Scientist: What is the target, and where does the binder sit?

Colleague: It is soluble cytochrome b562. Our nanobody lies along a mostly helical surface, where small side chains are flanked by bulkier and charged ones. All structures and binding effects here are computed predictions, not measurements.

Scientist: The target sequence is: MKRLSSALLPLLAVLLTAPATARDLSEDMDMIAANYSAVLHADNPDTLKQALADMHAAAKDAREATPPKLRGQAPDSPQMQDYRRGIDTLLGQIEQAQTRVDHGDVQGAKQIAGHFKQTRDENHAKFR

The starting nanobody is: EVQLVESGGGLVQAGGSLRLSCVASGIIVEDHTLAWYRQPPGNERDWVATITNNYRLYADSVKGRFTVSRDNAKNTLYLQMNSLEPEDTATYYCWDQDNDIWGQGTLVTVSS

Modelled complex:
Amino acid sequence: MKRLSSALLPLLAVLLTAPATARDLSEDMDMIAANYSAVLHADNPDTLKQALADMHAAAKDAREATPPKLRGQAPDSPQMQDYRRGIDTLLGQIEQAQTRVDHGDVQGAKQIAGHFKQTRDENHAKFR
Amino acid sequence: EVQLVESGGGLVQAGGSLRLSCVASGIIVEDHTLAWYRQPPGNERDWVATITNNYRLYADSVKGRFTVSRDNAKNTLYLQMNSLEPEDTATYYCWDQDNDIWGQGTLVTVSS
């Protein structure tokens, strides 16, 4: 008897996500702000993981946005590069906090999260 | 000066409902990120829900039972609490994230 029958393909799990439409920047910043509330005082690691994942996704989307103050600039202008650098700083902080939660260090994650609002606000003030 | 004043707490039996209010002055609630927290007796303060212009988020323990909302004409934040459980017993606080200002709290006691 041959084994030719049951191979193959689970192509299903991927899918019920609608195609991601880019949020505008204000929606991204609201998502970051809303999840910052959850991170600030949560002690449940699952709550922290979810909040950090949502913040990370919003910051990644914001990285590809054009701030209103920079509208009309080339995508590689120095001011656009500075904007993306500020978002990359925030992404790095979120990723550090994610690593802390993944290793069970809830308090270390919350300490890193204490810098999120300042980092976001400084970047936002420069380019809003 | 920014002030937040909570009200609506009280004693309620398990399975019951309450609506908490947080009346704001010195800010426009529509423009701010606002949240509800709660502090169970003898425990640390826990996040409950947050509202922004675009999003309403909830802690897993209250999803499906609690709803955060606001009435911009009254400059008031609300927390509708349904299907209350004894574990929901706490002092509930509202918080203005933008100014880092807290209300004084309102006590909710859920009896079995």

How do they meet?

Colleague: Numbering runs sequentially along each chain, without an antibody scheme. The binder's CDR2 loop covers target D30, M31, A34 and N35, its framework meets target S37, A38 and H41, and CDR3 reaches target Y36. Each design is compared with its parent, the best so far.

Scientist: Does L57→V with D98→K bind more tightly than the parent?

Colleague: No, predicted binding is weaker. In CDR2, leucine spans target A34 and N35, while the shorter valine reaches only A34. In CDR3, aspartate grazes target K117, while lysine finds no lasting partner. Either mutation could be responsible.

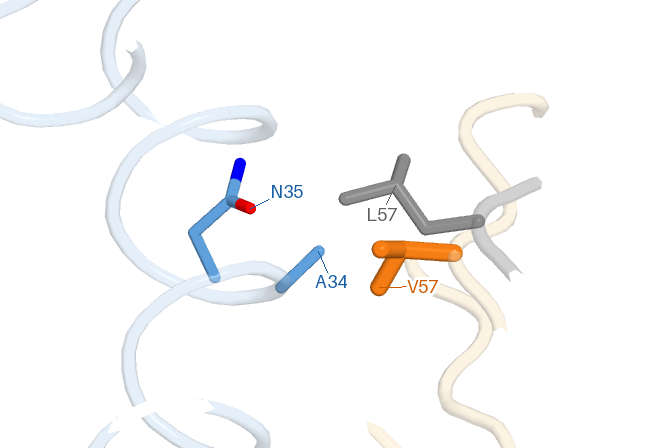
L57→V beside target A34 and N35, with the old side chain gray, the new one orange and target residues blue. Throughout, dashed lines are the polar contacts of just the one model drawn; some don't hold up in repeat predictions, and the text doesn't count them.

Scientist: Rank Y55→H against the parent. Which is stronger?

Colleague: The parent, by a wide predicted margin. This CDR2 tyrosine rests against target D30 and M31. With the smaller, more polar histidine, no reliable binding arrangement emerges.

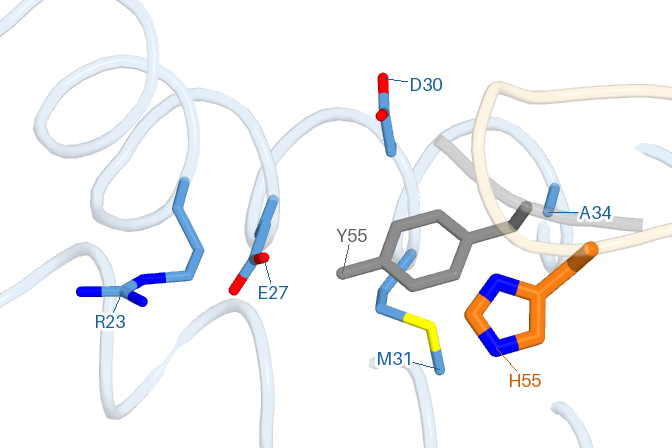
Y55→H with target D30, M31 and A34.

Scientist: Would dropping Y55→D mean missing a better binder?

Colleague: No, predicted binding falls sharply. The binder's placement is uncertain, but aspartate removes the ring and would put negative charge near target E27 and D30.

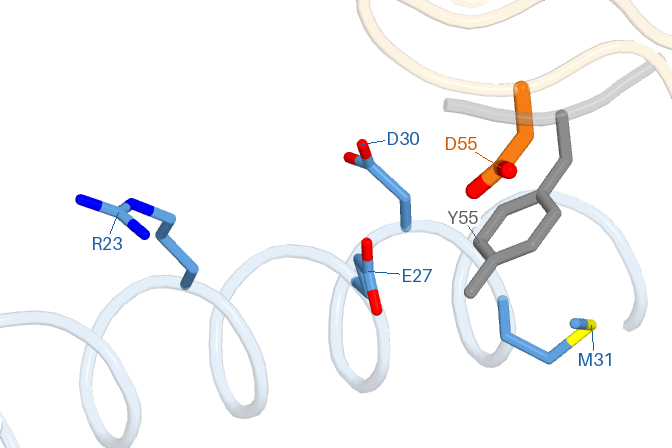
Y55→D with target E27, D30 and M31.

Scientist: Does L57→Y tighten binding?

Colleague: No, it is modelled as far weaker, with no dependable pose. Tyrosine may be too bulky for leucine's place against target A34 and N35.

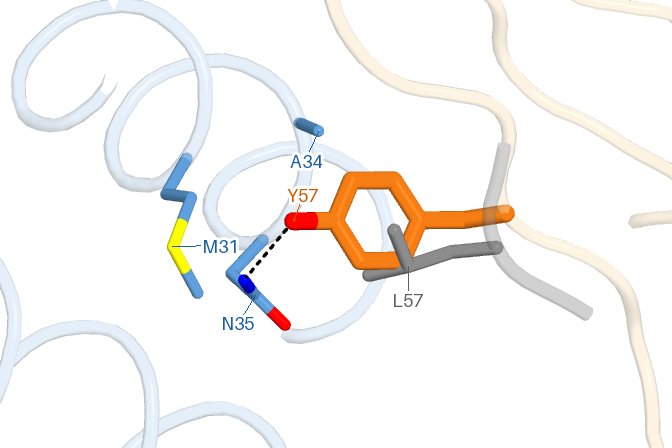
L57→Y with target M31, A34 and N35.

Scientist: Which binds more strongly, Y55→P or the parent?

Colleague: The parent is predicted to. The variant's position is unresolved. Proline removes the aromatic surface that meets target D30 and M31, and may also distort the loop.

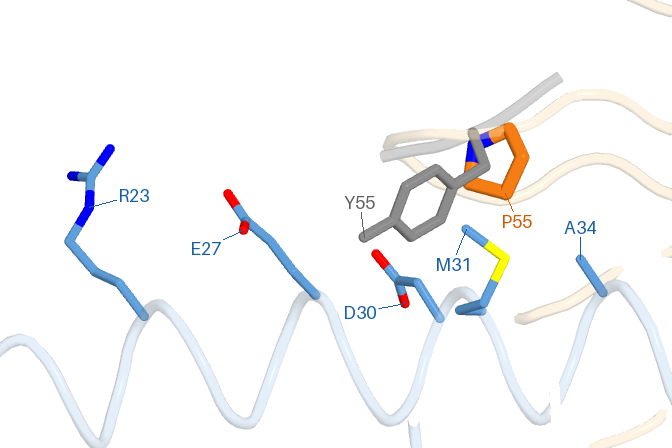
Y55→P with target D30, M31 and A34.

Scientist: If I skip T52→V, do I miss a better binder?

Colleague: Yes, it is predicted to bind better and becomes the parent. In CDR2, threonine touches target D30 and A34, while valine, with a methyl replacing the hydroxyl, touches only D30. However, binder N53 takes over from N54 in hydrogen bonding to D30, and binder Y55 gains contact with A34. The benefit may come from the loop resettling.

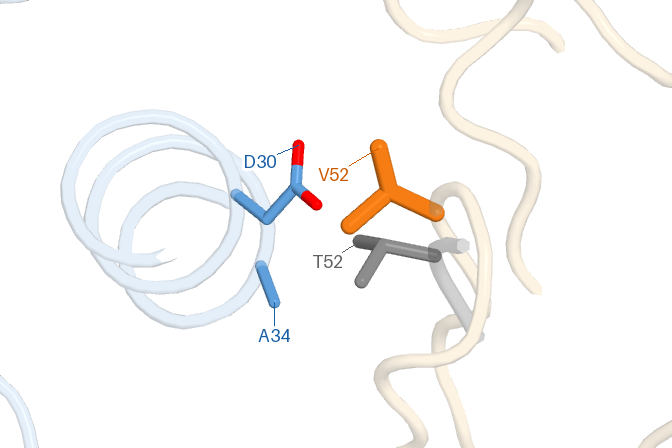
T52→V with target D30 and A34.

Scientist: Does D98→E bind more tightly than this new parent?

Colleague: Yes, computed binding improves, and the mutation is kept. Both side chains only brush target K117, and binder Q97 loses hydrogen bonds to target A33 and S37, so the contacts don't explain the gain.

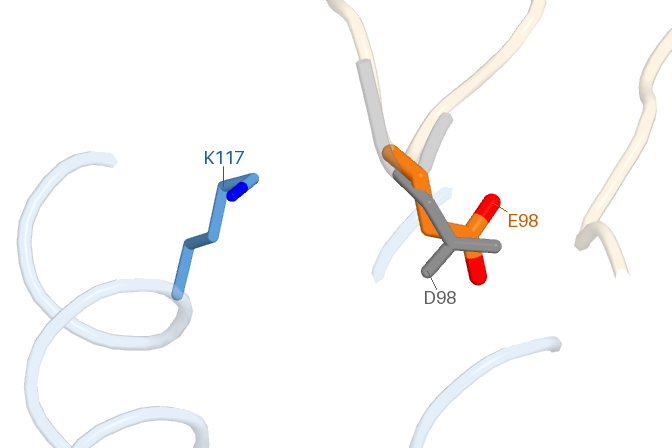
D98→E with target K117.

Scientist: How does A35→I rank against the parent?

Colleague: The parent is predicted to be much stronger. This CDR1 alanine just reaches target S37, and isoleucine leaves the binder without a convincing placement. There may be no room for a branched side chain.

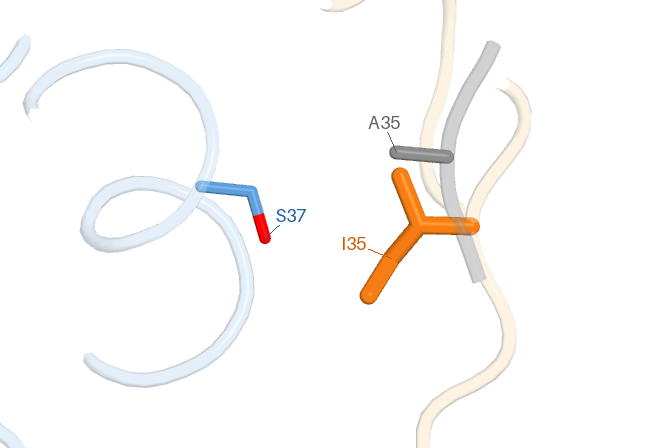
A35→I with target S37.

Scientist: Would omitting L57→N with Q97→E cost us a better binder?

Colleague: No, expected binding drops steeply. Asparagine trades leucine's packing against target A34 and N35 for a hydrogen bond to N35. In CDR3, glutamate keeps target Y36 and forms a salt bridge with R120, but loses glutamine's contact with S37, including a bond to its backbone. The new polar pairings apparently fail to compensate, though the mutations' effects can't be separated.

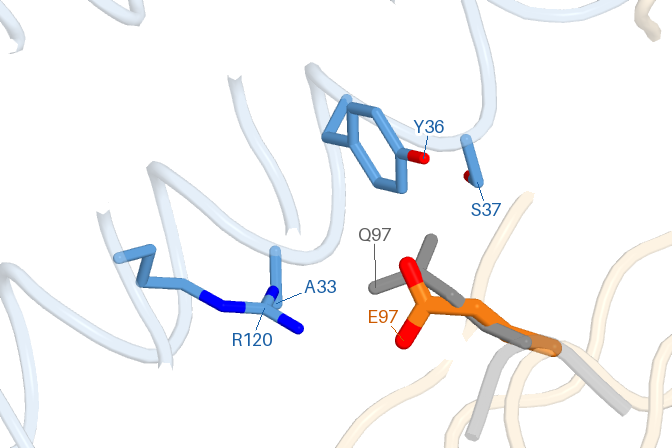
Q97→E with target Y36, S37 and R120.

Scientist: Is T33→F a tighter binder than the parent?

Colleague: No, it is predicted to be much weaker. This CDR1 threonine skims target A33. Phenylalanine makes fuller contact, but binder Q97 loses its hydrogen bond to the target S37 backbone, suggesting that the bulk disturbs neighbouring contacts.

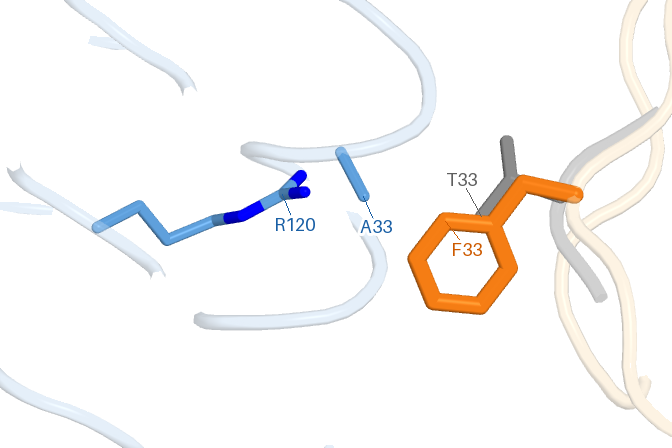
T33→F with target A33 and R120.

Scientist: Between Y55→N and the parent, which is stronger?

Colleague: The predictions heavily favor the parent. Tyrosine now covers target D30, M31 and A34, whereas asparagine offers only a hydrogen bond to D30. Binder L57 picks up M31, but that seems a poor substitute for the ring.

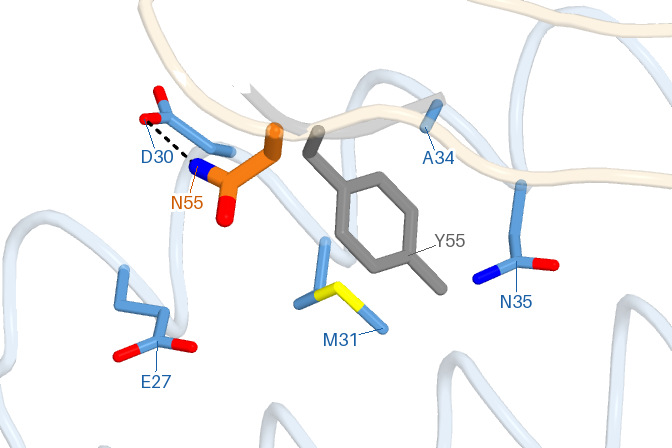
Y55→N with target D30, M31 and A34.

Scientist: Would I lose an improvement by leaving out T33→L?

Colleague: No, modelled binding is far worse. Leucine reaches target A34 as well as A33, but binder Q97 loses target Y36 and its bond to the S37 backbone. As with phenylalanine, local contact seems to come at CDR3's expense.

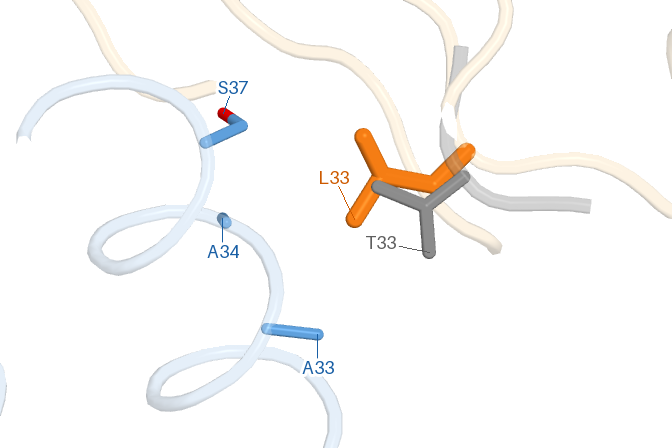
T33→L with target A33, A34 and S37.

Scientist: Does V52→T with Q97→M bind more tightly?

Colleague: No, computed binding weakens. Restoring threonine regains target A34, and the hydrogen bond to target D30 returns from binder N53 to N54. Methionine lies against target A33 and Y36, where glutamine meets Y36 and S37. This pair alone can't tell us which change matters.

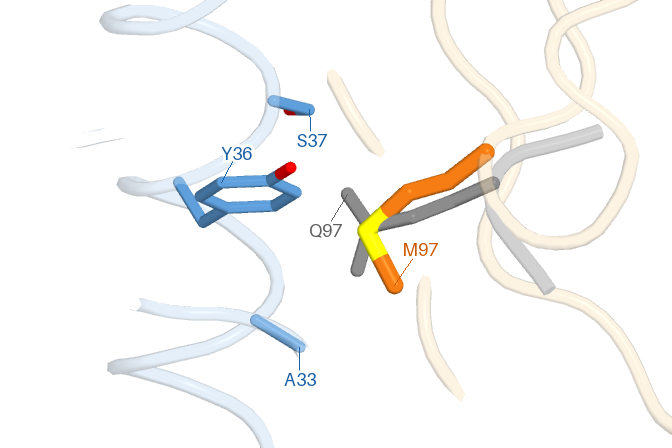
Q97→M with target A33, Y36 and S37.

Scientist: Rank Q97→M alone against the parent.

Colleague: The variant is predicted to be stronger and is carried forward. Methionine gives up the hydrogen bond to the target S37 backbone but lies along Y36, S37 and L40, a patch that plausibly suits a flexible, nonpolar chain. Binder Y37 also gains a bond to the target A38 backbone. This implicates the return to threonine in the previous design's decline.

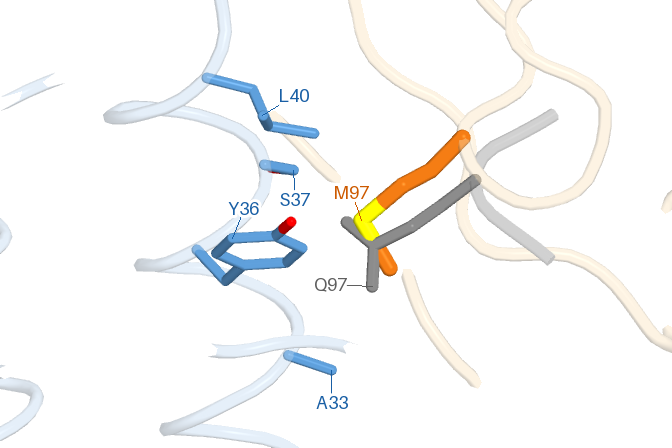
Q97→M with target Y36, S37 and L40.

Scientist: Would discarding W95→R with N99→T mean missing a better binder?

Colleague: Yes, predicted binding improves, so both CDR3 mutations join the parent. Tryptophan sits against target S37, L40 and H41, while arginine only grazes the last two. Neither residue at binder position 99 makes steady contact. Elsewhere, binder T33 settles against target A33 and binder D46 bonds to the target D43 backbone despite their like charges, while binder Y37 loses contacts. These mixed changes give no clear explanation, and neither mutation can be credited alone.

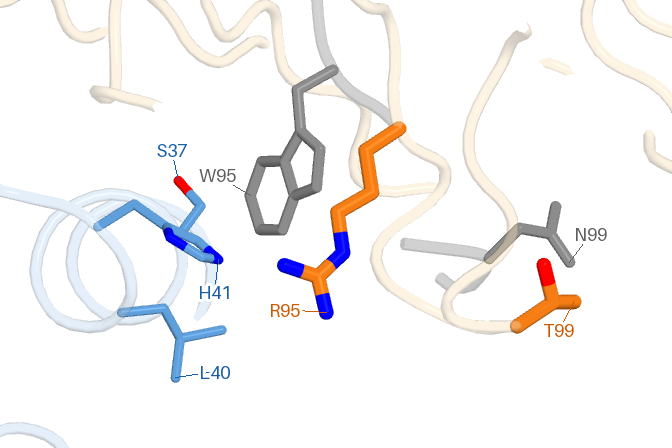
W95→R and N99→T with target S37, L40 and H41.

Scientist: Does T33→I strengthen binding?

Colleague: No, it is expected to weaken it. Both side chains touch target A33, so the contacts don't show why. Extra bulk or the missing hydroxyl would each fit the phenylalanine and leucine results too.

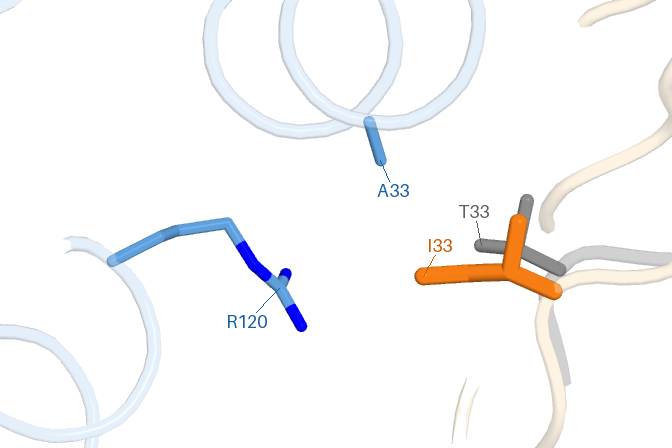
T33→I with target A33 and R120.

Scientist: Which ranks higher, Y55→Q or the parent?

Colleague: The parent has the stronger predicted binding. Glutamine keeps target M31 but loses D30 and A34, probably because a narrow polar chain can't cover what a broad ring does.

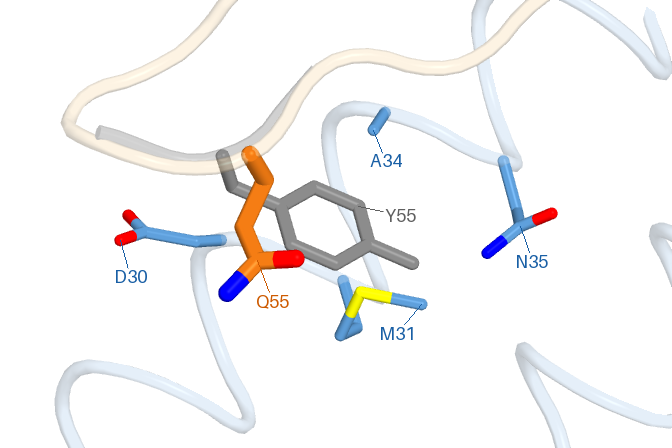
Y55→Q with target D30, M31 and A34.

Scientist: If I drop N53→V with E98→R, do I miss a gain?

Colleague: No, predicted binding declines greatly, and no trustworthy pose emerges. Valine cannot supply asparagine's hydrogen bond to target D30. The parent's E98 now forms a salt bridge with target R120 and a backbone hydrogen bond to K117, though it lies near acidic D121. Arginine might be repelled by those basic residues, but either mutation could explain the loss.

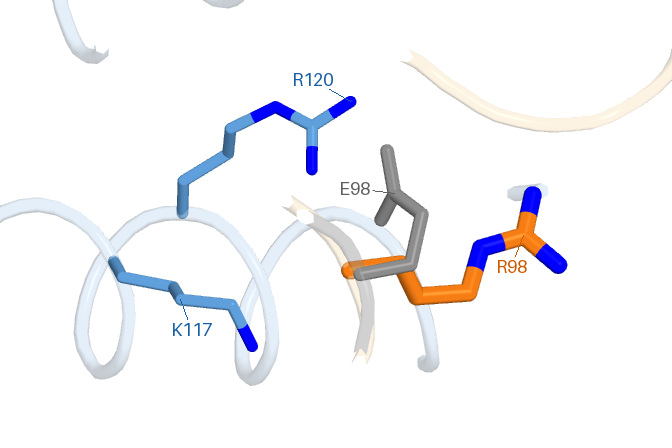
E98→R, with the variant laid onto the earlier design's pose, beside target K117 and R120.

Scientist: Does Y55→H bind more tightly than the current parent?

Colleague: No, modelled binding is weaker. Histidine retains target D30 and M31 but misses A34, and binder W47 loses a hydrogen bond to target S37. The smaller ring appears to cover too little.

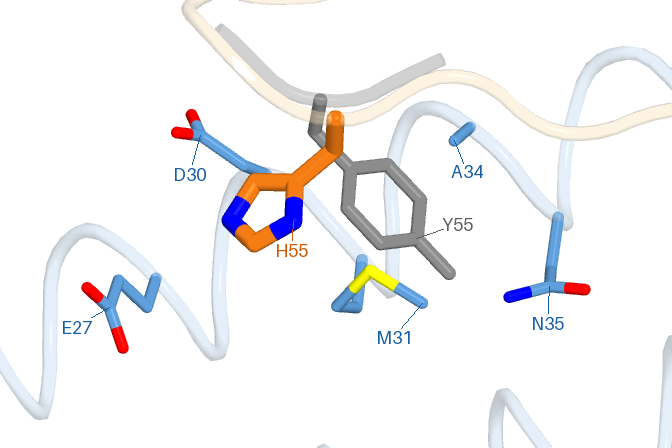
Y55→H with target D30, M31 and A34.

Scientist: Which design is best overall?

Colleague: The one carrying T52→V, W95→R, Q97→M, D98→E and N99→T, predicted to bind far better than the start, with a confidently modelled interface. Its sequence is: EVQLVESGGGLVQAGGSLRLSCVASGIIVEDHTLAWYRQPPGNERDWVATIVNNYRLYADSVKGRFTVSRDNAKNTLYLQMNSLEPEDTATYYCRDMETDIWGQGTLVTVSS

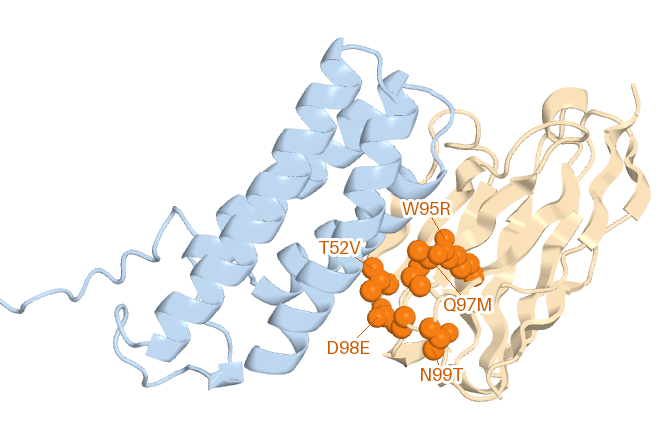
The whole final complex, with the target pale blue, the binder pale orange and side chains that differ from the start as orange spheres.

Scientist: So what does this target want from a binder?

Colleague: The predictions favor a close fit along its helix. In CDR2, that means tyrosine at 55 over target D30, M31 and A34, leucine at 57 against A34 and N35, and valine at 52, with binder N53 hydrogen bonding to target D30. Binder Y37, W47 and T50 supply hydrogen bonds around target S37, though none is varied here.

In CDR3, they favor nonpolar methionine at 97 against target Y36 and S37, and glutamate at 98 near target K117 and R120. Binder R95 and T99 are supported only as a pair. They argue against larger hydrophobic residues at binder positions 33 and 35, tyrosine at 57, and smaller or more polar replacements for the tyrosine at 55.